# Mutating a nanobody against a MarR family transcriptional regulator

The target is a bacterial MarR family transcriptional regulator: MKRKTDHPPEIEPIQDKSRVEPPTATQAAAKEPVLAVMRELVRTYQAFYTYDEEHIRQLGLTVPQFDVICTLGNTPGMMMGQIAEKTLVTKGTLTGIVDRLEKKGLVRREVPPDNRRCFIVVLTVDGERVFEEVFPAHIAYMKERLSSLSHEEMQYIQRSLIRLREFF

The starting nanobody, numbered sequentially along its chain, is: QVQLQESGGGLVQAGGSLRLSCKASGITVSDYIMTWYRQAPGKERELVALILANGFTNTVDSVKGRFTISRDNVQNTVYLEMNNLKPEDTAVYYCNAYDPTKAVNYWGQGTQVTVSS

Folding the sequences together gives this model.
Amino acid sequence: MKRKTDHPPEIEPIQDKSRVEPPTATQAAAKEPVLAVMRELVRTYQAFYTYDEEHIRQLGLTVPQFDVICTLGNTPGMMMGQIAEKTLVTKGTLTGIVDRLEKKGLVRREVPPDNRRCFIVVLTVDGERVFEEVFPAHIAYMKERLSSLSHEEMQYIQRSLIRLREFF
Amino acid sequence: QVQLQESGGGLVQAGGSLRLSCKASGITVSDYIMTWYRQAPGKERELVALILANGFTNTVDSVKGRFTISRDNVQNTVYLEMNNLKPEDTAVYYCNAYDPTKAVNYWGQGTQVTVSS
Repeated sequence: MKRKTDHPPEIEPIQDKSRVEPPTATQAAAKEPVLAVMRELVRTYQAFYTYDEEHIRQLGLTVPQFDVICTLGNTPGMMMGQIAEKTLVTKGTLTGIVDRLEKKGLVRREVPPDNRRCFIVVLTVDGERVFEEVFPAHIAYMKERLSSLSHEEMQYIQRSLIRLREFF
Repeated sequence: QVQLQESGGGLVQAGGSLRLSCKASGITVSDYIMTWYRQAPGKERELVALILANGFTNTVDSVKGRFTISRDNVQNTVYLEMNNLKPEDTAVYYCNAYDPTKAVNYWGQGTQVTVSS
């Protein structure tokens, strides 16, 4: 947790023009451009999450529940691995989220007739009703915050984020 | 000109029941997400139950099975049926109407519920 500011050396009683103090390893690391990029990535996610969660909470859902419902919307259903790939929910926590949504009557598990070794998760009728109301509302909420960005700006940001994601 | 008026609060013994009402004017309750919130002394206001415009309802786990939200579109009124009340349910209960496309909230003035042991 070292906060850095550059500070120049102090002069001792004997003048010595040859005394130049190089930056420490931590001071040099703190100035690396990669740190600024990673910091802004984290700050952007935190700001997005705060704005996102506020709206989703007012819809009576947790962020993971909303993510799963919207991922399943406009689909015939999908396997748990597919849901994990398309959401921010890890496979380890996804089972619990689906269990809770199933208890709410919003999703159900099905075993396809021609593939007994796996199951898919689908929205119920009530799940479809929830999706049909909350998804357009959330998109409108996001559009409101981003309304001052031009299409060109949005495309530039999107391309930059895709490029960054490719390194991980 | 939007007004939400809560009623039905009061003092009740633990294990008892109350029905809260939220009469709306200036809006149509079936066009909004209607929500009951509550705020106990010294605590943050918390969502208790909601009903979406399409009629789907949801309640928080702490009151699931005890509280039921419903809507009467003819009376333009939203209800909260509260059964098996506990002292921890003591709070001021607020009605909220939310238009998610305009991001606008309307609030009632609240009604006090006190559950004695």

Every structure and outcome described here is a computed prediction, and none has been measured.

## L52F

The first mutation replaces the binder's L52, a CDR2 residue resting against target V130 and E133. The L52F mutant is predicted to associate more readily than the starting nanobody and becomes the working design. F52 keeps both contacts and also reaches target L59 and V134, so the larger ring probably fills this mostly hydrophobic patch more completely.

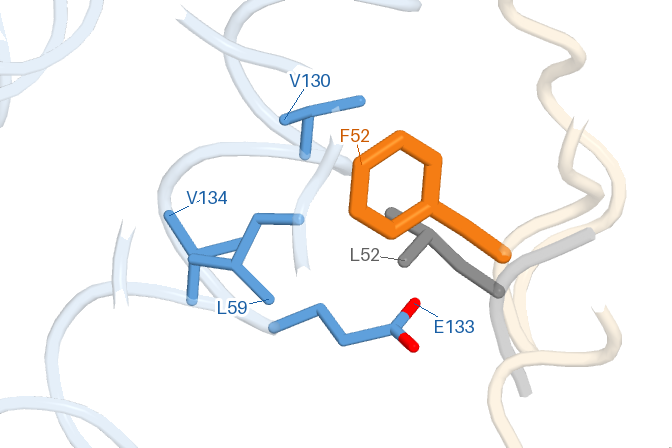
L52F beside target L59, V130, E133 and V134, with the old side chain gray, the new one orange and target residues blue. In every panel, a dashed line is a polar contact in that particular model; the text follows the consensus of the predictions, so the two can differ.

## Y98K

In CDR3, the binder's Y98 lies against target H55 and Q58. With Y98K, the nanobody is expected to bind far less readily, and Y98 stays. No reliable bound structure emerges. A flexible, charged lysine is plausibly a poor substitute for a broad ring lying on this helix.

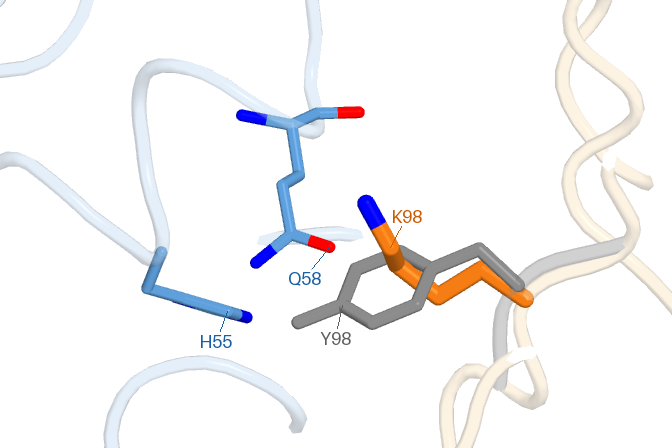
Y98K, laid onto the earlier design's pose, with target H55 and Q58.

## F52R

The binder's F52, which contacts target L59, V130, E133 and V134, becomes arginine. The mutation severely compromises predicted affinity and is dropped. The complex cannot be modelled with confidence. Although arginine could in principle pair with E133, burying its charge among the other three residues probably costs too much.

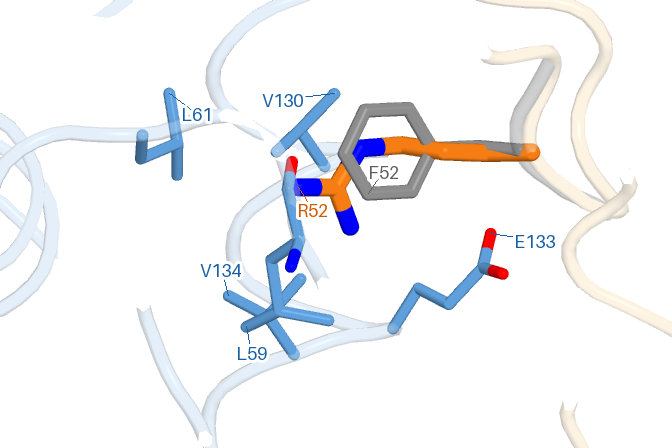
F52R, overlaid on the earlier pose, with target L59, L61, V130, E133 and V134.

## F52W and T101S

F52W enlarges the binder's ring on that same patch, while T101S trims a CDR3 residue that grazes target A137, A140 and Y141. The double mutant is predicted to associate far less readily than the working design, so neither change is kept. It has no dependable pose. Tryptophan may be too bulky, but this pair alone cannot separate the two effects.

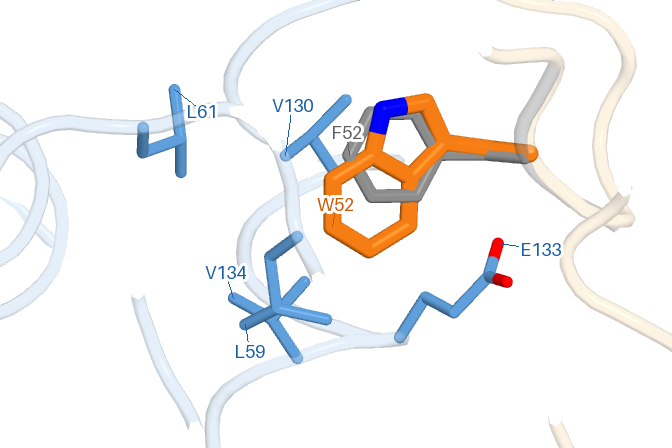
F52W, placed on the earlier pose, with target L59, L61, V130, E133 and V134.

## F56Y

The binder's F56, in CDR2, sits against target L106, D126 and V130. With F56Y, the nanobody is expected to bind more readily, and the mutation joins the working design. Y56 preserves the ring's contacts and adds a hydrogen bond to the backbone of target K104. The hydroxyl seems to gain a polar partner at no cost in packing.

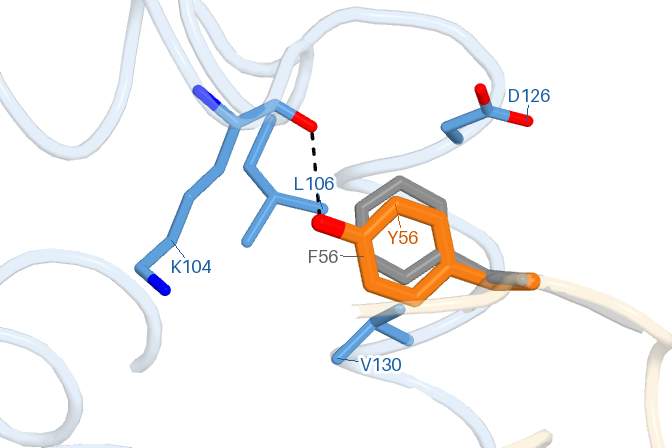
F56Y with target K104, L106, D126 and V130.

## T101V

The binder's T101 only brushes target A137 and A140, and T101V exchanges its hydroxyl for a methyl group. The mutation sharply reduces predicted affinity, so T101 remains. No convincing complex is obtained. Such faint contacts do not explain so large an effect.

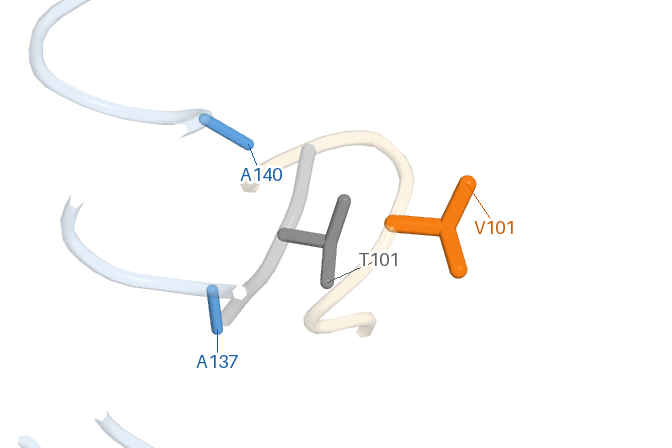
T101V, overlaid on the earlier pose, with target A137 and A140.

## Y56F and N105D

Y56F removes the binder hydroxyl that bonds to the backbone of target K104, and N105D puts a charge on a CDR3 residue that hydrogen-bonds to target Q58. This mutant is predicted to associate far less readily and is discarded.

Its binding pose is uncertain. It differs from the earlier L52F design only by N105D, however, which points to the aspartate as the cause. Unlike asparagine, that side chain cannot donate a hydrogen bond, and its charge may be unwelcome here.

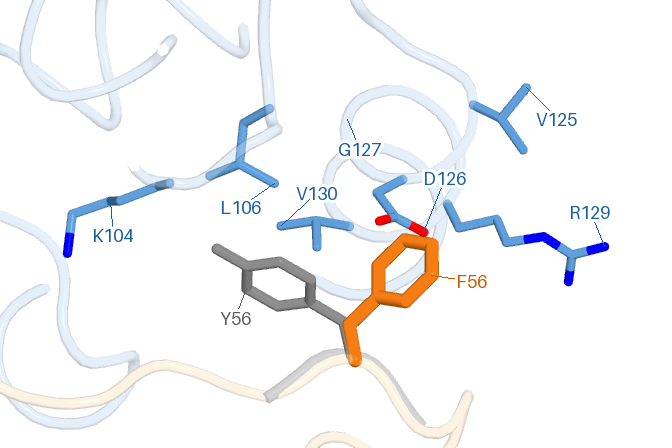
Y56F, laid onto the earlier pose, among target residues including K104, L106, D126 and V130.

## F52L and N58L

F52L returns leucine to the patch around target V130 and V134. N58L replaces a binder CDR2 asparagine that hydrogen-bonds to target K104 and the backbone of target G60. The nanobody is now expected to bind far less readily, and both mutations are rejected.

No trustworthy pose is found. Leucine's side chain cannot make the asparagine's bonds, and the smaller residue at 52 probably gives up packing, but each change's share is unknown.

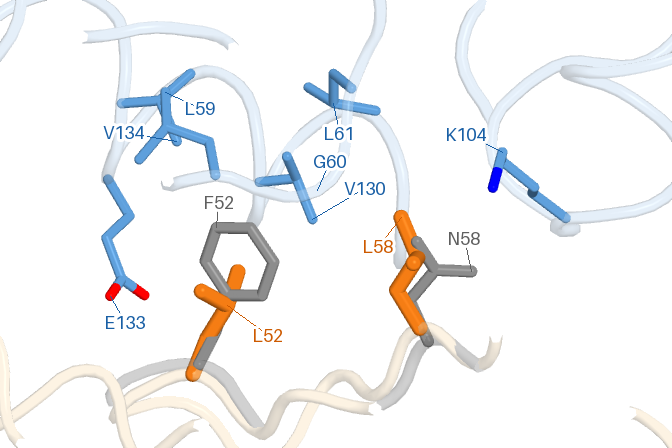
F52L and N58L, placed on the earlier pose, near target residues including L59, G60, K104, V130 and V134.

## I33F

In CDR1, the binder's I33 makes glancing contact with target L59 and E133. I33F greatly weakens predicted affinity and is not kept. The mutant cannot be placed reliably on the target. Light contact need not mean spare room, and the ring may crowd either the target or neighbouring binder loops.

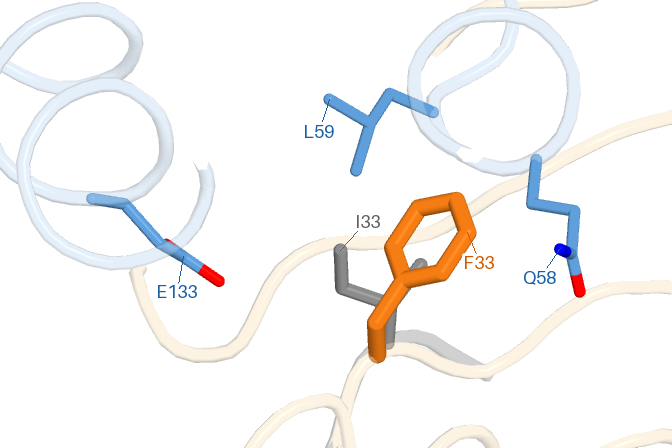
I33F, overlaid on the earlier pose, with target Q58, L59 and E133.

## N54R and Y98W

The binder's N54, in CDR2, rests on target R129 and hydrogen-bonds to its backbone, while also bonding to target E133 through both backbone and side chain. Binder Y98 lies on target Q58. The mutant carrying N54R and Y98W is predicted to associate far less readily, leaving the working design unchanged. There is no reliable structure to inspect, and either larger side chain could be disturbing a close fit.

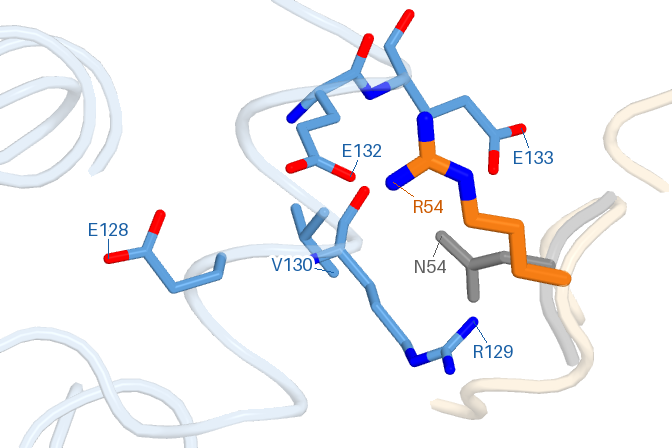
N54R, laid onto the earlier pose, with target E128, R129, V130, E132 and E133.

## N54H and T101V

N54H alters the same binder partner of target R129 and E133, and T101V revisits the light contact with target A137 and A140. The nanobody is expected to bind about as before, and neither mutation is adopted.

H54 retains both bonds to E133 and lies against target R129 and V130, though the bond to the R129 backbone is gone. V101 rests on A137. Valine alone was very damaging in the predictions, so its effect apparently depends on context, in a way these contacts do not explain.

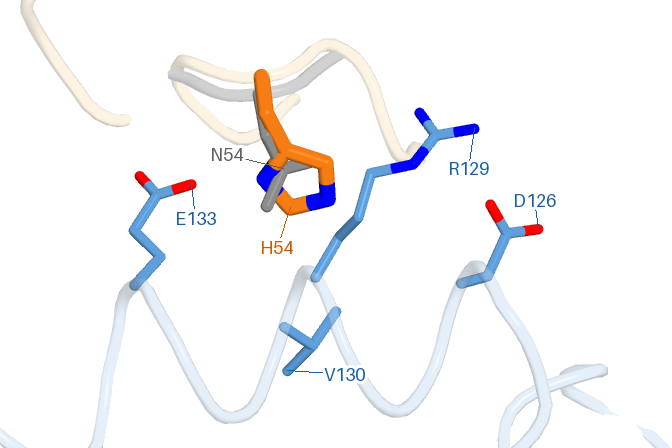
N54H with target D126, R129, V130 and E133.

## A103N

The binder's A103, in CDR3, touches target Y141. A103N boosts predicted affinity and enters the working design. N103 stays against Y141 and adds a hydrogen bond to target Q58, and binder Y98 gains one to Q58 as well. Together with binder N105, they give this glutamine a polar network that probably steadies CDR3.

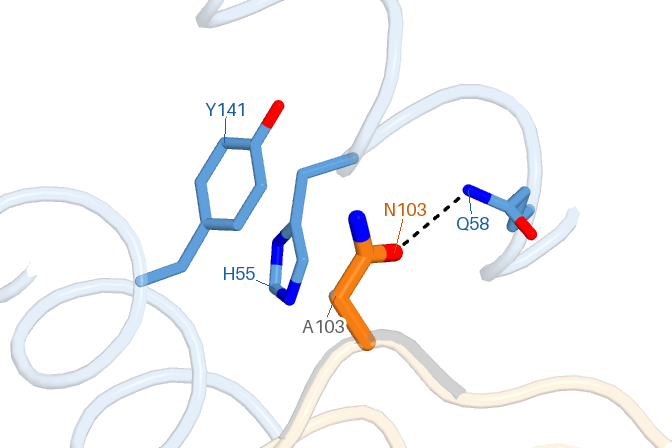
A103N with target H55, Q58 and Y141.

## T59Y

The binder's T59, in CDR2, has no lasting contact with the target. The T59Y mutant is predicted to associate less readily than the working design, so threonine stays. Y59 only skims target K104. The ring adds little interface, though the contacts do not show why it does harm.

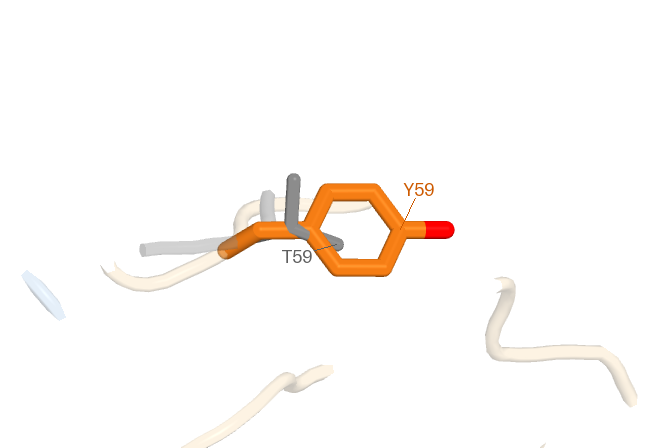
T59Y, with no target residue near enough to be drawn.

## L50V

The binder's L50, in CDR2, presses against target L59. With L50V, the nanobody is expected to bind far less readily, and leucine is retained. V50 hardly reaches L59, and although binder L47 now meets target G60, binder N54 loses its side-chain bond to target E133. Shortening one hydrophobic residue seems to loosen the packing and shift more distant contacts.

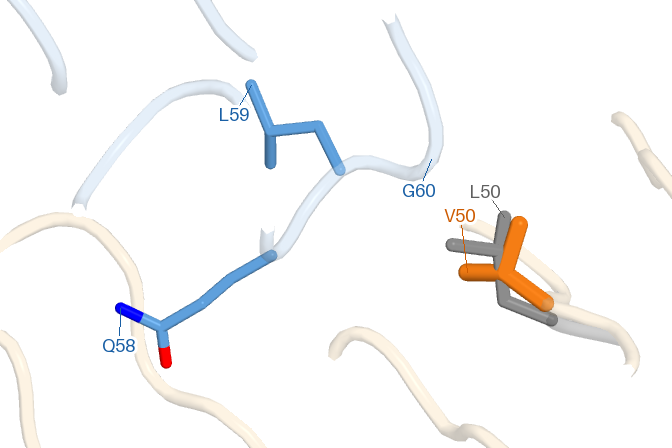
L50V with target Q58, L59 and G60.

## F52W

Tryptophan now replaces the binder's F52 on its own, at the patch formed by target L59, V130, E133 and V134. F52W severely compromises predicted affinity and is set aside.

W52 keeps those contacts and even hydrogen-bonds to the L59 backbone. Elsewhere, binder N54 loses both bonds to E133, and binder Y56 loses its bond to target K104. The larger ring probably pushes CDR2 out of position, which shows why a local gain must be weighed against the whole interface.

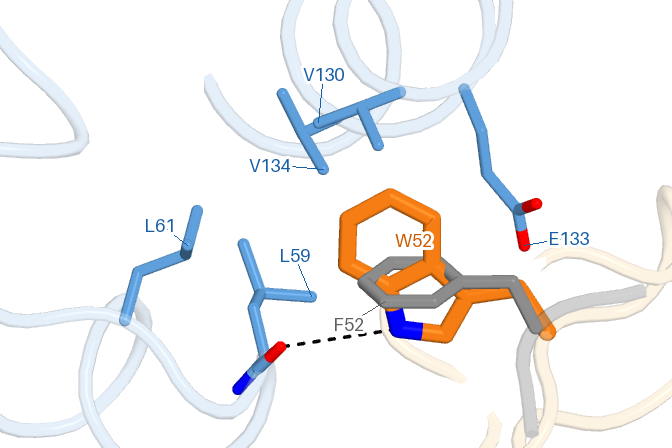
F52W with target L59, L61, V130, E133 and V134.

## Y98S

The binder's Y98 now both lies against target Q58 and hydrogen-bonds to it. The Y98S mutant is predicted to associate far less readily, so tyrosine stays.

S98 makes no steady contact. Binder N103 and N105 lose their bonds to Q58, and the backbone of binder P100 loses its bond to target H55. New contacts from binder L47 to Q58 and from N103 to target E144 evidently do not compensate. The tyrosine appears to brace the surrounding loop.

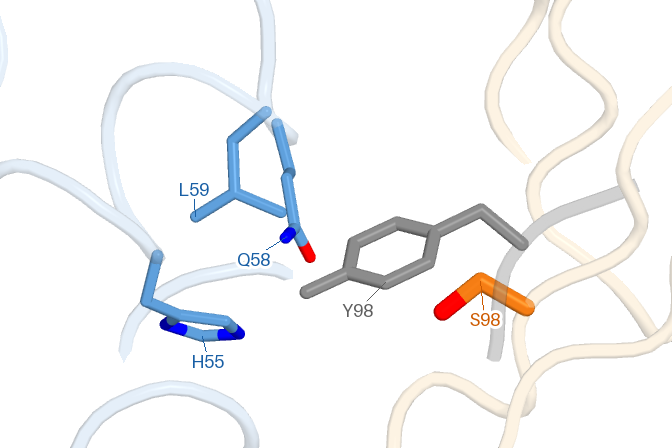
Y98S with target H55, Q58 and L59.

## A53T and N54S

In the binder's CDR2, A53 bonds to target E133 through its backbone, while N54 bonds to E133 and the backbone of target R129. With A53T and N54S together, the nanobody is expected to bind more readily, and both are carried forward.

T53 keeps the backbone bond and adds a side-chain hydrogen bond and packing against E133, which binder I33 now also rests on. S54 lies against R129 without the asparagine's bonds. The job of holding E133 seems to pass to position 53, although neither mutation can be credited alone.

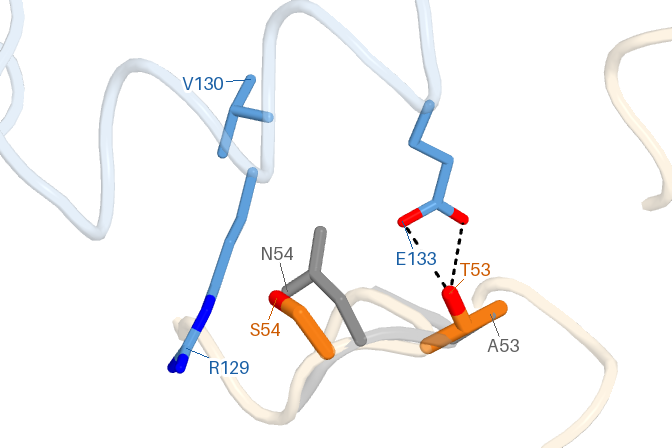
A53T and N54S with target R129, V130 and E133.

## Y56F

The binder's Y56 contacts target L106, D126 and V130 and bonds to the backbone of target K104. Y56F leaves predicted affinity about the same, and the working design keeps tyrosine. F56 preserves the packing without the hydrogen bond, while binder L47 gains contact with target G60. The hydroxyl that helped earlier seems dispensable in this setting.

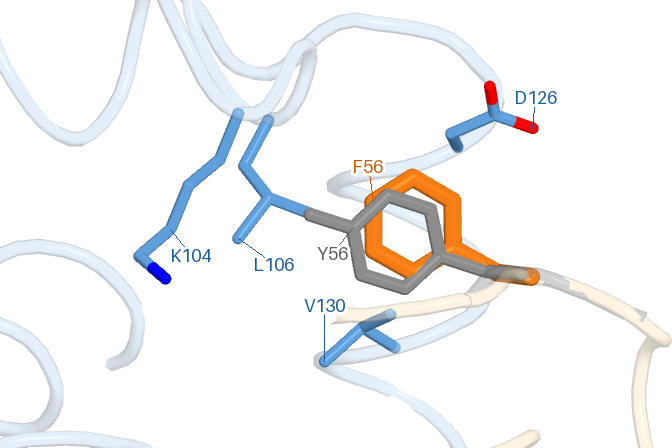
Y56F with target K104, L106, D126 and V130.

## The final design

The best design overall carries L52F, A53T, N54S, F56Y and A103N. It is predicted to bind far better than the starting nanobody, and its interface is modelled with confidence.

Its sequence is: QVQLQESGGGLVQAGGSLRLSCKASGITVSDYIMTWYRQAPGKERELVALIFTSGYTNTVDSVKGRFTISRDNVQNTVYLEMNNLKPEDTAVYYCNAYDPTKNVNYWGQGTQVTVSS

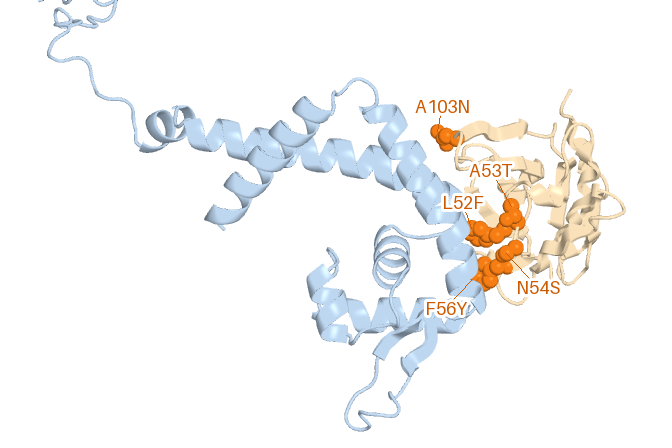
The whole final complex, with the target pale blue, the binder pale orange and the side chains that differ from the start as orange spheres.

## What this target wants from a binder

The predictions favor closely fitted hydrophobic packing from CDR2: leucine at binder position 50 against target L59, phenylalanine at 52 against target V130 and V134, and tyrosine or phenylalanine at 56 against target L106 and V130. Polar contacts surround this core. Binder T53, paired with S54, holds target E133, and binder N58 bonds to target G60 and K104. Framework residue D61 forms a salt bridge with target R100, though its contribution is untested.

In CDR3, the predictions favor tyrosine at 98 and neutral asparagines at 103 and 105, all hydrogen-bonding to target Q58, with binder P100 and T101 resting on target A137.

They disfavor the charged replacements tried at binder positions 52, 98 and 105, smaller side chains at 50 and 98, tryptophan at 52, and added rings at 33 and 59. Valine at 101 is risky, being tolerated only alongside H54. Overall, they favor modest additions that gain a contact while leaving the nearby loops in place.